Q: The target is a PemK-like protein from Actinomycetes, possibly one domain of it, and the binder is an 85-residue minibinder. Every structure and every outcome discussed here is a computed estimate that only experiments could confirm.

Target sequence: MSGHGRPTAEFARTIAYAPDLDGAADPGEIVWTWVPFEEDPQQGKDRPVLVVGRDGDHLLGLMLSSKDYHRGDSDWQSIGTGSWDADRRESFVRLDRVLTVEENGIRREGAVCESNRFDAVADVLRERFGWT

Starting binder, the first baseline: LVEELRRLVEDALRYLRRLARKFRHDPEQRRLIREQMRRARRILRDLRRNPNVNRRTVKKIRNFVDAVTPDNEGGGDGGAIRKPQ

This is the structural model for those sequences.
Amino acid sequence: MSGHGRPTAEFARTIAYAPDLDGAADPGEIVWTWVPFEEDPQQGKDRPVLVVGRDGDHLLGLMLSSKDYHRGDSDWQSIGTGSWDADRRESFVRLDRVLTVEENGIRREGAVCESNRFDAVADVLRERFGWT
Amino acid sequence: LVEELRRLVEDALRYLRRLARKFRHDPEQRRLIREQMRRARRILRDLRRNPNVNRRTVKKIRNFVDAVTPDNEGGGDGGAIRKPQ
């Protein structure tokens, strides 16, 4: 079962772009999983999540959103557009919270963040949250 | 600022009413949707009672709206709200 988001610095580790369709979800892939509401974790919704690493048997991910009020919010970083959004809206990843995601509870549709966008996210994780 | 937050929450409430109609034949889904509608109404009441919101409250309200309204929903459940699996 996927857990609540936790402060991103608590999961600091090496991050490298490595999307691979070999059966395991890898950094750079966007997957769908149930995400609890932050203020009401008894409920949640299926949402896209950018994979950024692993912790044991769990994936680590950043939640996606296309809400335009995230533009200009230092807790969110644009990753551009991609196949994860049928309406082709600009999407943002939440930087300050990392989700632990059970791999057996994800849905994969083959969506991948572009390498230059992923690298920009990784740079922020390194500079602001202690990742390497 | 308060007026913008009120508009966001009112829009979320309108979305939730549409979602309830979409799932009108699913009693569990309607119950979960109504719980989020109650949260939206509490936020509106609180904004009316205390219109001097701080940055933390702004982020909480924006996060609520982001959580309950869909923009990036792929994959076939049509925006359903669910309990943990």
């Amino acid at each position: 079962m996927s857990g609540h988001g936790r402060p991103t610095a608590e999961f600091a580790r090496t991050i490298a772009y490595a999307p691979d369709l070999d059966g395991a979800a890898d950094p750079g892939e966007i997957v769908w999983t149930w995400v609890p509401f932050e203020e009401d974790p008894q409920q949640g919704k299926d949402r896209p999540v950018l994979v950024v690493g692993r912790d044991g048997d769990h994936l680590l991910g950043l939640m996606l959103s296309s809400k335009d009020y995230h533009r200009g919010d230092s807790d969110w970083q644009s990753i551009g557009t991609g196949s994860w959004d049928a309406d082709r809206r600009e999407s943002f990843v939440r930087l300050d919270r990392v989700l632990t995601v059970e791999e057996n509870g994800i849905r994969r549709e083959g969506a991948v963040c572009e390498s230059n966008r992923f690298d920009a996210v990784a740079d922020v994780l390194r500079e602001r949250f202690g990742w390497t | 600022l308060v007026e913008e937050l009120r508009r966001l929450v009112e829009d979320a409430l309108r979305y939730l009413r549409r979602l309830a109609r979409k799932f009108r034949h699913d009693p569990e889904q309607r119950r979960l949707i109504r719980e989020q509608m109650r949260r939206a109404r509490r936020i509106l009441r609180d904004l009316r009672r205390n219109p001097n919101v701080n940055r933390r409250t702004v982020k909480k309200i924006r996060n609520f709206v982001d959580a309950v309204t869909p923009d990036n929903e792929g994959g076939g459940d049509g925006g359903a709200i669910r309990k943990p699996q």

The first variant makes four swaps in the binder: tyrosine in place of Leu32, aspartate in place of Glu35, lysine in place of Arg62 and aspartate in place of Asn72. Leu32 packs against the target's Gln43, and Glu35 hydrogen-bonds to that same residue. Arg62 lies over the target's Tyr69, while Asn72, in the loop after helix 3, hydrogen-bonds to Asp85 and Ser91. What happens?

A: The modelled interface deteriorates badly, and the baseline stays. The binder no longer has a dependable predicted placement, so there are no new contacts to interpret. With four swaps made together, none can be singled out for blame.

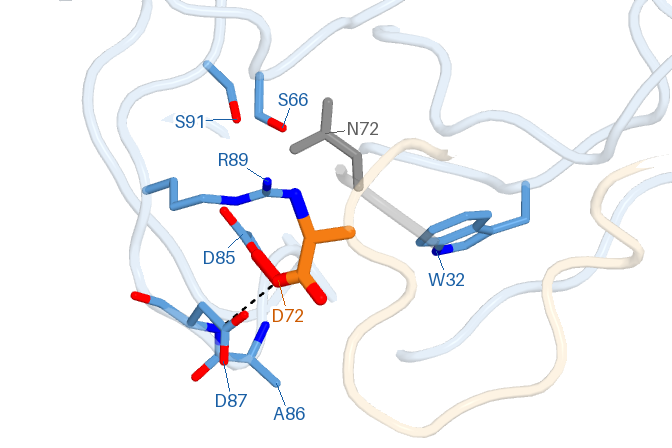
Aspartate in place of the binder's Asn72, with target residues Trp32, Ser66, Asp85, Ala86, Asp87, Arg89 and Ser91; old side chain gray, new one orange, target blue. Each close-up shows one of several predicted models, with close polar atoms joined by dashes; only those that persist from model to model count as bonds in the text.

Q: Next, leucine in place of Glu35 alone. This helix 2 glutamate hydrogen-bonds to the target's Gln43 but also sits near Asp40, another negative charge. Does removing it matter?

A: Hardly: the modelled interface stays about level, and the glutamate is kept. Leu35 only grazes Gln43, and the binder's Gln36 loses its own hydrogen bond there, while the binder's Lys60 gains a salt bridge with the target's Glu39. Perhaps relief from the repulsion at Asp40 offsets the lost hydrogen bonding.

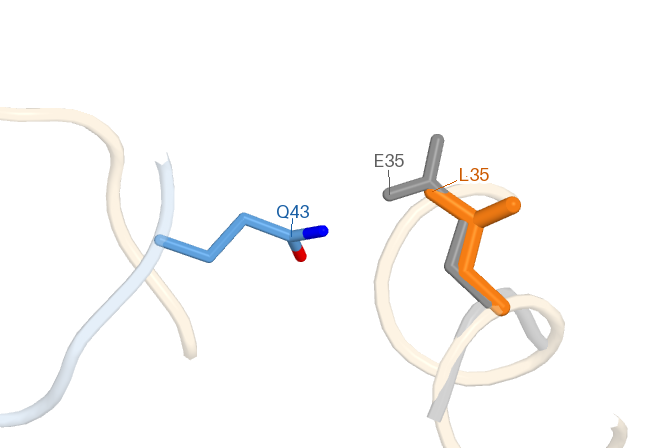
Leucine in place of the binder's Glu35, beside the target's Gln43.

Q: The following variant puts asparagine in place of Arg39, glutamine in place of Asp71 and glutamine in place of Ile81. Arg39 makes only glancing contact with Phe37, Glu39 and Asp40 of the target. Asp71 forms salt bridges with the target's Lys67 and Arg89 and hydrogen-bonds to Ser66. Ile81 packs against Phe37, Gln43 and Lys45. How does it fare?

A: The modelled interface deteriorates, so all three original residues remain. Asn39 finds no lasting partner, Gln71 turns to the target's Arg47, and Gln81 keeps only a backbone pairing with Gly44. A likely factor is that neutral glutamine cannot replace the salt bridges of Asp71, though the trio doesn't show how much each swap costs.

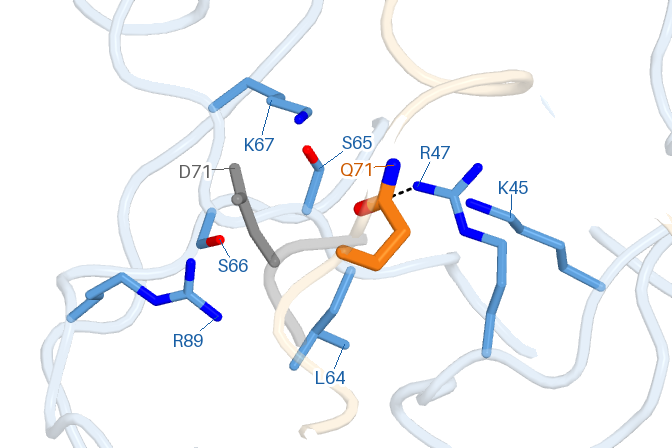
Glutamine in place of the binder's Asp71, with target residues Lys45, Arg47, Leu64, Ser65, Ser66, Lys67 and Arg89.

Q: Now methionine replaces Leu32, aspartate replaces Gln36, glutamate replaces Asp71 and tyrosine replaces Glu73. Leu32 packs on the target's Gln43. Gln36 packs on Phe37 and hydrogen-bonds to Asp40 and Gln43. Asp71 has the salt bridges already described, and Glu73 has one with Lys45. What is the result?

A: A steep deterioration in the modelled interface, again without a trustworthy pose, and the baseline is unchanged. Aspartate at 36 would bring a negative charge towards the target's Asp40, which may contribute, but the four swaps can't be separated.

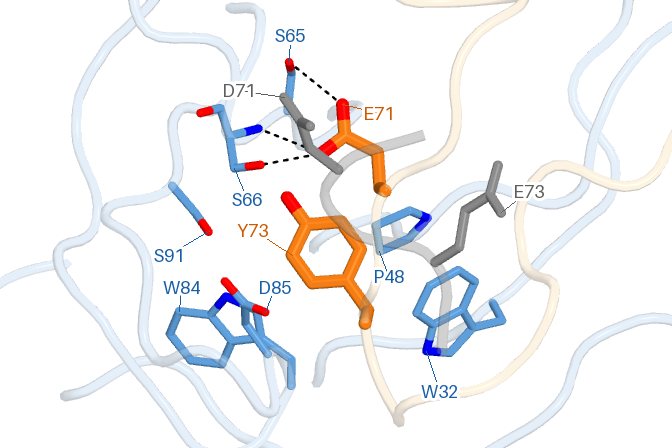
Glutamate in place of Asp71 and tyrosine in place of Glu73 in the binder, with target residues Trp32, Pro48, Ser65, Ser66, Trp84, Asp85 and Ser91.

Q: Consider glutamate in place of Ala67, tyrosine in place of Asp71 and glutamate in place of Lys83. Ala67, on helix 3, packs on the target's Phe37. Asp71 holds Lys67 and Arg89 by charge, and Lys83 lightly brushes Trp34 and Gln42.

A: Here the modelled interface improves, and all three swaps join the baseline. Tyr71 spreads over the target's Pro48, Leu64, Ser65, Ser66, Trp84 and Asp85 and hydrogen-bonds to Ser91. Glu67 still packs on Phe37 and adds hydrogen bonds to His4 and the backbone of Glu38, despite lying near Glu38's own negative charge. Glu83 touches no more than the lysine did. The broad aromatic contact of Tyr71 is a plausible source of the gain, but the variant doesn't isolate it.

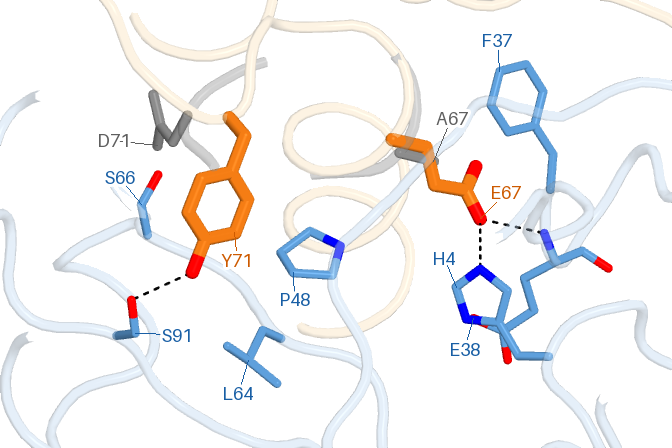
Tyrosine in place of Asp71 and glutamate in place of Ala67 in the binder, with target residues His4, Phe37, Glu38, Pro48, Leu64, Ser66 and Ser91.

Q: From that baseline, arginine in place of Pro84 is tried alone. The proline, near the binder's C-terminus, packs on the target's Trp34 and Gln42. What does arginine do there?

A: The modelled interface improves again, and Arg84 is carried forward. It keeps the packing on Trp34 and Gln42, adds a side-chain hydrogen bond to the backbone of the target's Pro41, and pairs backbone to backbone with Gln42. Since this is a single swap, the predicted gain belongs to it. Arginine probably helps by offering both length and hydrogen-bonding groups that proline lacks.

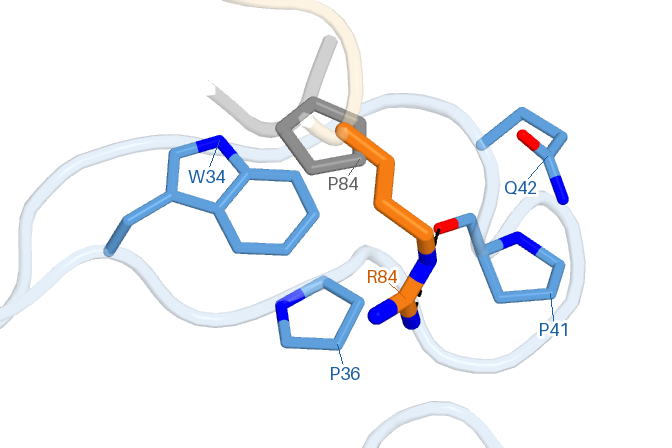
Arginine in place of the binder's Pro84, with target residues Trp34, Pro36, Pro41 and Gln42.

Q: What about leucine in place of Glu83, which only skims the target's Trp34, Gln42 and Gln43?

A: The modelled interface holds steady, and glutamate stays for now. Leu83 skims the same three residues. With so little contact either way, side-chain charge at this position seems to count for little.

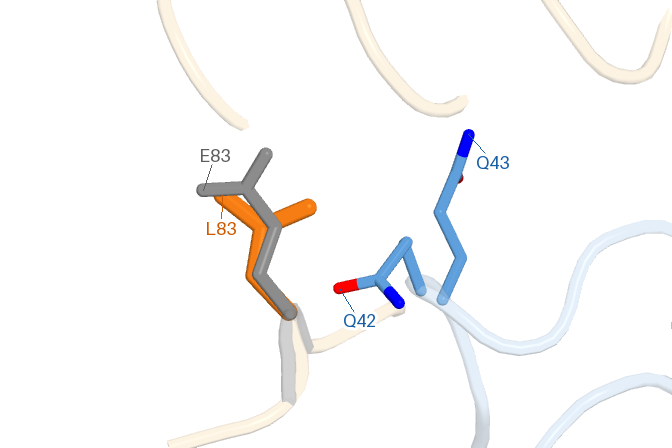
Leucine in place of the binder's Glu83, near the target's Gln42 and Gln43.

Q: The next variant trims three side chains: serine in place of Asp66, glycine in place of Asp77 and valine in place of Arg82. Asp66 has a salt bridge with the target's Arg47 and hydrogen bonds to Ser65 and His70. Asp77 sits near Asp46, like charge facing like. Arg82 has a salt bridge with Asp46, packs on Trp34, and pairs through its backbone with Trp34 and Gly44.

A: No real change in the modelled interface, so the baseline stands. Ser66 retains only its backbone hydrogen bond to the target's Tyr69, and Gly77 has no steady contact. Val82 keeps the packing and backbone pairing but not the salt bridge. The contacts alone don't explain why losing two salt bridges costs so little.

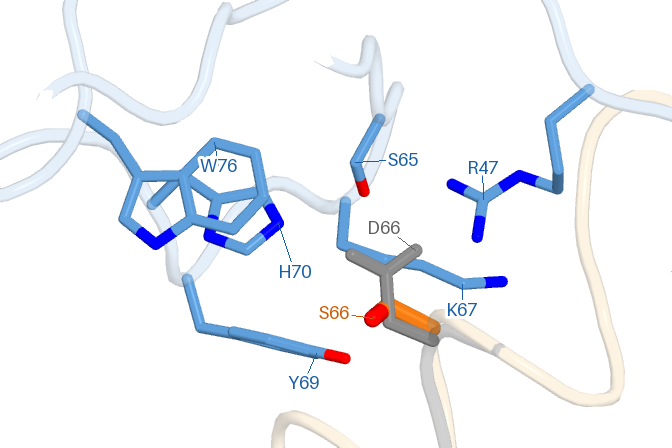
Serine in place of the binder's Asp66, with target residues Arg47, Ser65, Lys67, Tyr69, His70 and Trp76.

Q: And glutamate in place of Asp77, the residue facing the target's Asp46?

A: Again the modelled interface is roughly unchanged, and aspartate is kept. Glu77 reaches the target's Arg107 to form a salt bridge, but it also comes close to the negative Glu109. The attraction and repulsion may largely cancel.

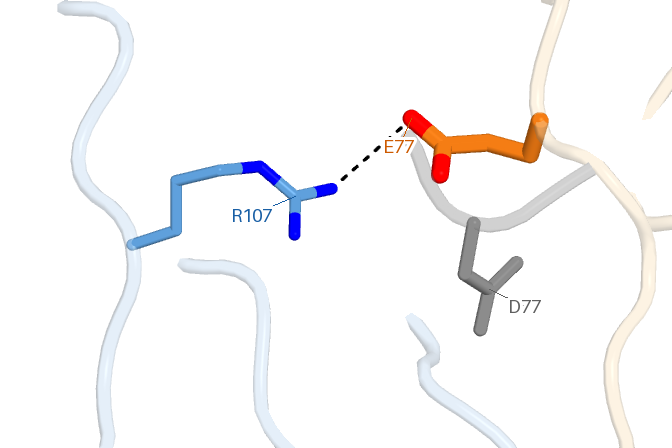
Glutamate in place of the binder's Asp77, near the target's Arg107, with the old binder laid onto the new pose.

Q: Four swaps follow: aspartate in place of Tyr15, glutamate in place of Asp66, aspartate in place of Asn72 and leucine in place of Ile81. Tyr15 hydrogen-bonds to the target's Lys45. Asp66 binds Arg47, Ser65 and His70, Asn72 lightly touches Asp85, Ala86 and Arg89, and Ile81 packs on Phe37, Gln43 and Lys45.

A: The modelled interface deteriorates, and none of the four is adopted. Asp15 barely reaches the target's Lys67. Glu66 preserves the salt bridge and side-chain hydrogen bonds, Asp72 pairs with Ala86 through its backbone, and Leu81 gives up Gln43. Losing the tyrosine's hydrogen bond to Lys45 may hurt, but the swaps came together.

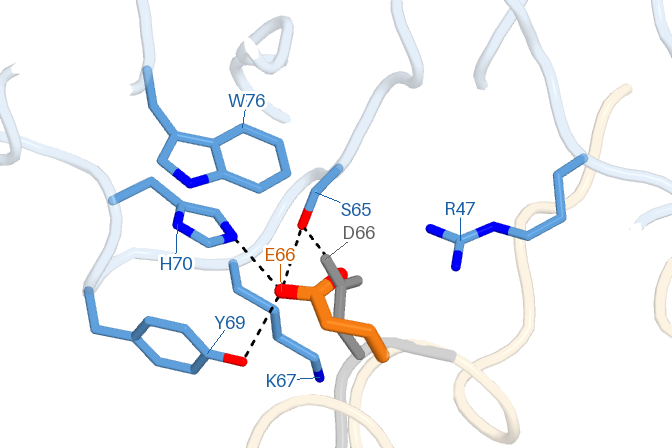
Glutamate in place of the binder's Asp66, with target residues Arg47, Ser65, Lys67, Tyr69, His70 and Trp76.

Q: Now serine replaces Leu19, glutamate replaces Arg39, glutamate replaces Ile81 and phenylalanine replaces Arg84. Leu19 scarcely meets the target's Lys45, and Arg39 brushes Phe37, Glu39 and Asp40. Ile81 packs on Phe37, Gln43 and Lys45, while Arg84 holds Trp34, Pro41 and Gln42.

A: The modelled interface worsens drastically, with no reliable placement to read contacts from, and the baseline remains. Glutamate at 39 would put negative charge beside the target's Glu39 and Asp40, one possible cause among four.

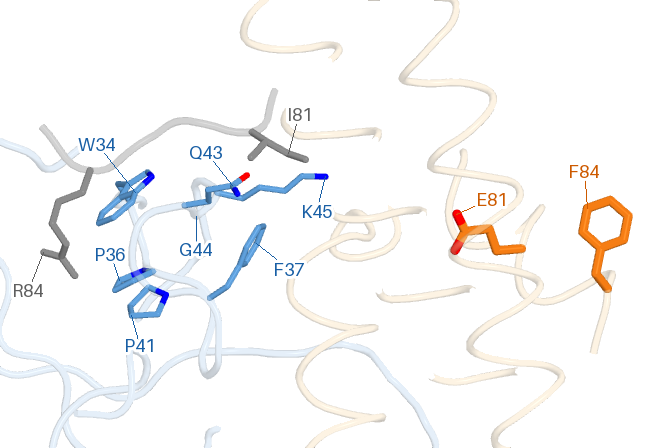
Phenylalanine in place of Arg84 and glutamate in place of Ile81 in the binder, laid onto the earlier design's pose, with target residues Trp34, Pro36, Phe37, Pro41, Gln43, Gly44 and Lys45.

Q: Can tryptophan in place of Arg62 do better on its own? The arginine packs on the target's Tyr69 and hydrogen-bonds to it through its backbone.

A: The modelled interface neither gains nor loses appreciably, so arginine stays. Trp62 keeps both the packing and the backbone hydrogen bond. It probably substitutes well because either large side chain can cover the tyrosine.

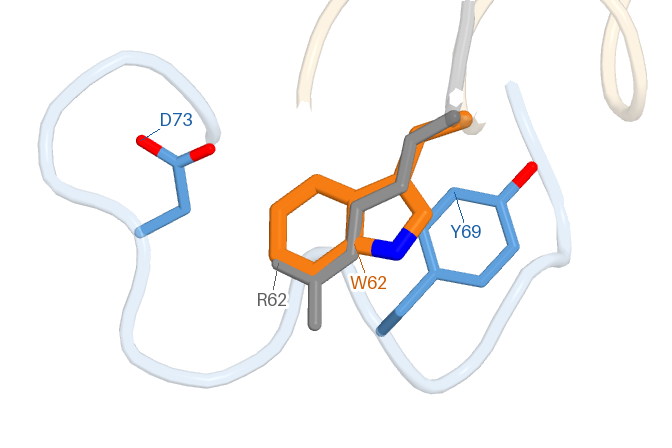
Tryptophan in place of the binder's Arg62, with target residues Tyr69 and Asp73.

Q: Another variant combines aspartate in place of Tyr15, lysine in place of Arg39 and leucine in place of Glu67. Tyr15 hydrogen-bonds to the target's Lys45, Arg39 makes light contact with the acidic stretch, and Glu67 packs on Phe37 and bonds to the backbone of Glu38.

A: It comes out worse: the modelled interface deteriorates and the baseline holds. Asp15 has no steady contact. Lys39 gains a salt bridge with the target's Asp40, and Leu67 packs widely on His4, Phe37, Glu38, Arg47 and Met63. The lost tyrosine contact is again a candidate, though not an isolated one.

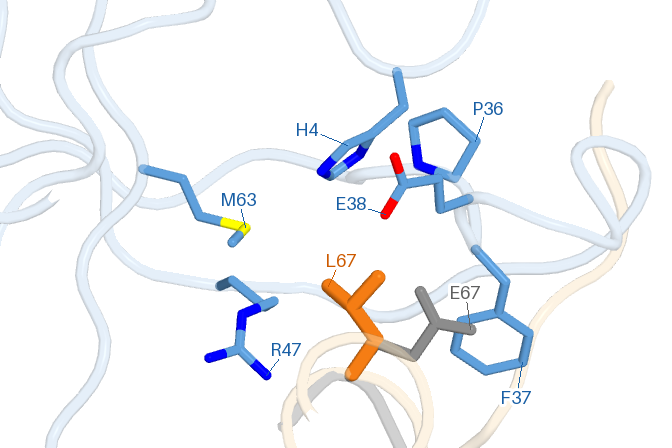
Leucine in place of the binder's Glu67, with target residues His4, Pro36, Phe37, Glu38, Arg47 and Met63.

Q: Isoleucine in place of Leu32, methionine in place of Glu35 and lysine in place of Glu67 come next. Leu32 packs on the target's Gln43, Glu35 hydrogen-bonds to it, and Glu67 lies against Phe37 and Glu38.

A: The modelled interface deteriorates heavily, and all three are dropped. Ile32 still packs on Gln43, Met35 barely meets it, and Lys67 forms a salt bridge with the target's Glu39. Meanwhile Tyr15 loses its hydrogen bond to Lys45, and Lys60 loses its salt bridge with Glu39. These contacts don't fully account for so large a drop.

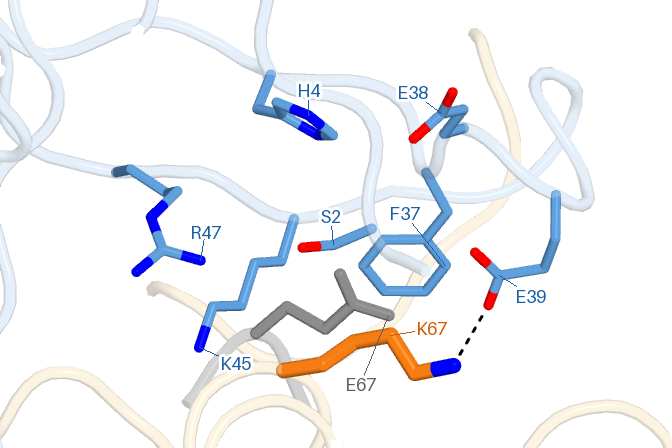
Lysine in place of the binder's Glu67, with target residues Ser2, His4, Phe37, Glu38, Glu39, Lys45 and Arg47.

Q: Then aspartate in place of Glu35, asparagine in place of Arg82 and valine in place of Arg84. Glu35 bonds to the target's Gln43, Arg82 holds Asp46 and packs on Trp34, and Arg84 engages Trp34, Pro41 and Gln42.

A: The modelled interface deteriorates, leaving the baseline as it was. Asp35 keeps the Gln43 hydrogen bond. Asn82 retains only the backbone pairing with Gly44, and Val84 keeps its packing and Gln42 pairing but loses the bond to Pro41's backbone. Shorter side chains without positive charge may hold this edge less well, although the shares of blame are unknown.

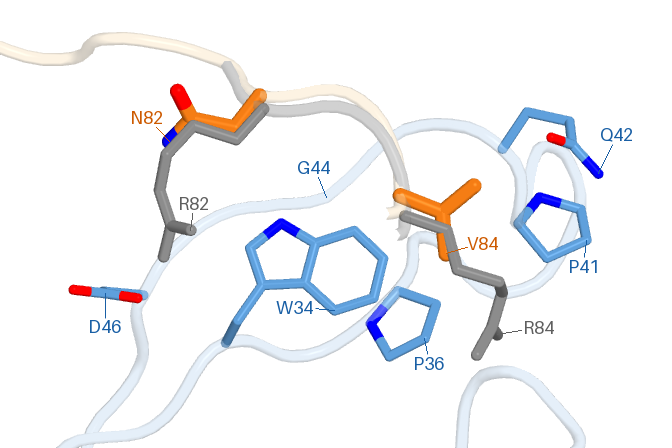
Asparagine in place of Arg82 and valine in place of Arg84 in the binder, with target residues Trp34, Pro36, Pro41, Gln42, Gly44 and Asp46.

Q: Methionine in place of Leu19, leucine in place of Glu67 and tyrosine in place of Asn72 are tested together. Leu19 hardly touches the target's Lys45, Glu67 contacts Phe37 and Glu38, and Asn72 grazes Asp85, Ala86 and Arg89.

A: The modelled interface ends up about where it was, and the baseline is retained. Met19 makes no steady contact, Leu67 packs on His4, Phe37, Glu38 and Met63, and Tyr72 packs on Trp32, Asp85 and Ala86. The added packing may be balanced by lost polar contacts, including the salt bridge between the binder's Lys60 and the target's Glu39.

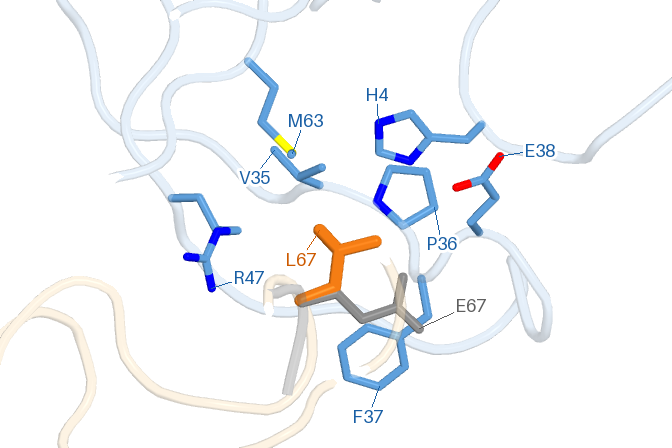
Leucine in place of the binder's Glu67, with target residues His4, Val35, Pro36, Phe37, Glu38, Arg47 and Met63.

Q: The next four are glutamate in place of Leu8, threonine in place of Asn63, aspartate in place of Glu73 and leucine in place of Glu83. Leu8 packs on the target's Tyr69, Asn63 hydrogen-bonds to Glu38, Glu73 has no steady contact, and Glu83 is peripheral.

A: The modelled interface improves, and all four swaps enter the baseline. Glu8 still packs on Tyr69, Thr63 packs on Glu38 instead of hydrogen-bonding, Asp73 just touches Ala86, and Leu83 remains peripheral. The binder's Val65 also begins packing on Tyr69. Leucine at 83 made no difference alone earlier, but the contacts don't reveal which other swap helps.

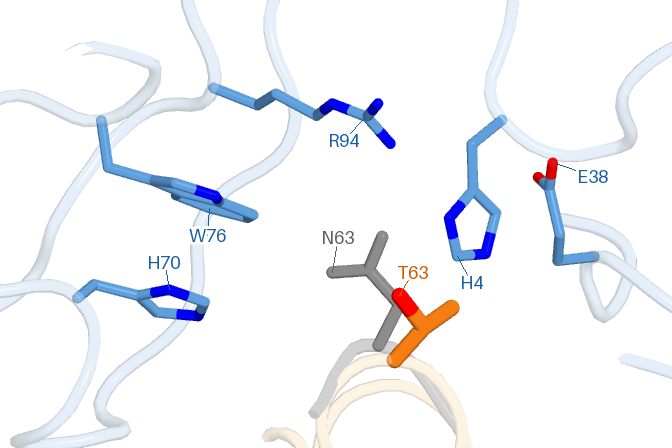
Threonine in place of the binder's Asn63, with target residues His4, Glu38, His70, Trp76 and Arg94.

Q: On this newest baseline, glycine replaces Glu67, serine replaces Tyr71 and glycine replaces Asn72. Glu67 bonds to the target's His4 and Glu38 backbone, Tyr71 covers Pro48, Leu64 and Trp84 and bonds to Ser65 and Ser91, and Asn72 hydrogen-bonds to Asp87.

A: The modelled interface stays much the same, so the larger residues are kept. Gly67 has a backbone hydrogen bond to the target's Arg47, Ser71 packs only on Pro48 and bonds to the backbone of Leu64, and Gly72 makes faint contacts. The contacts don't explain how so much lost surface goes almost unpunished.

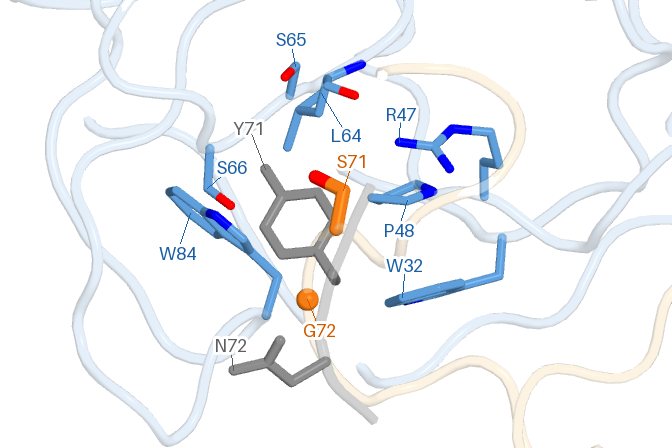
Serine in place of Tyr71 and glycine in place of Asn72 in the binder, with target residues Trp32, Arg47, Pro48, Leu64, Ser65, Ser66 and Trp84.

Q: Which design is best overall?

A: It is the baseline that entered that last comparison, with a modelled interface far better than the start's. It carries Glu8, Thr63, Glu67, Tyr71, Asp73, Leu83 and Arg84.

Final binder: LVEELRREVEDALRYLRRLARKFRHDPEQRRLIREQMRRARRILRDLRRNPNVNRRTVKKIRTFVDEVTPYNDGGGDGGAIRLRQ

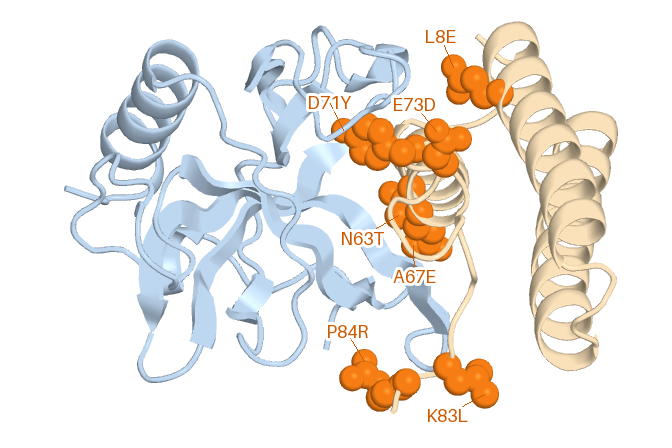
The whole final complex, target pale blue and binder pale orange, with side chains that differ from the start shown as orange spheres.

Q: What does this target want from a binder?

A: The clearest preference is at binder position 84, where the predictions favor a long, positively charged arginine over proline beside the target's Trp34, Pro41 and Gln42. Valine and phenylalanine there appear only in losing groups.

At 71, a broad aromatic suits the surface around the target's Pro48, Leu64 and Trp84. Tyrosine arrived with an improvement, but serine in a later group cost little, so its value is uncertain. At 67, glutamate is a reasonable choice near His4 and Phe37; leucine and glycine each appear in a group that holds level, while lysine appears only in a steep loss.

The predictions also favor keeping Tyr15 near the target's Lys45, Leu32 against Gln43, and Ile81 against Phe37 and Lys45. Every group that changes one of these loses ground, though none isolates the position. At 62, a large side chain over Tyr69 is enough, be it arginine or tryptophan. Asp66 matches Arg47 by charge, yet its loss is tolerated in one group. Positions 77 and 83 are forgiving.

What to avoid is less certain: adding negative charge near the target's Glu39 and Asp40, and changing several contact residues at once, which often ends in a lost pose and teaches little about any one of them.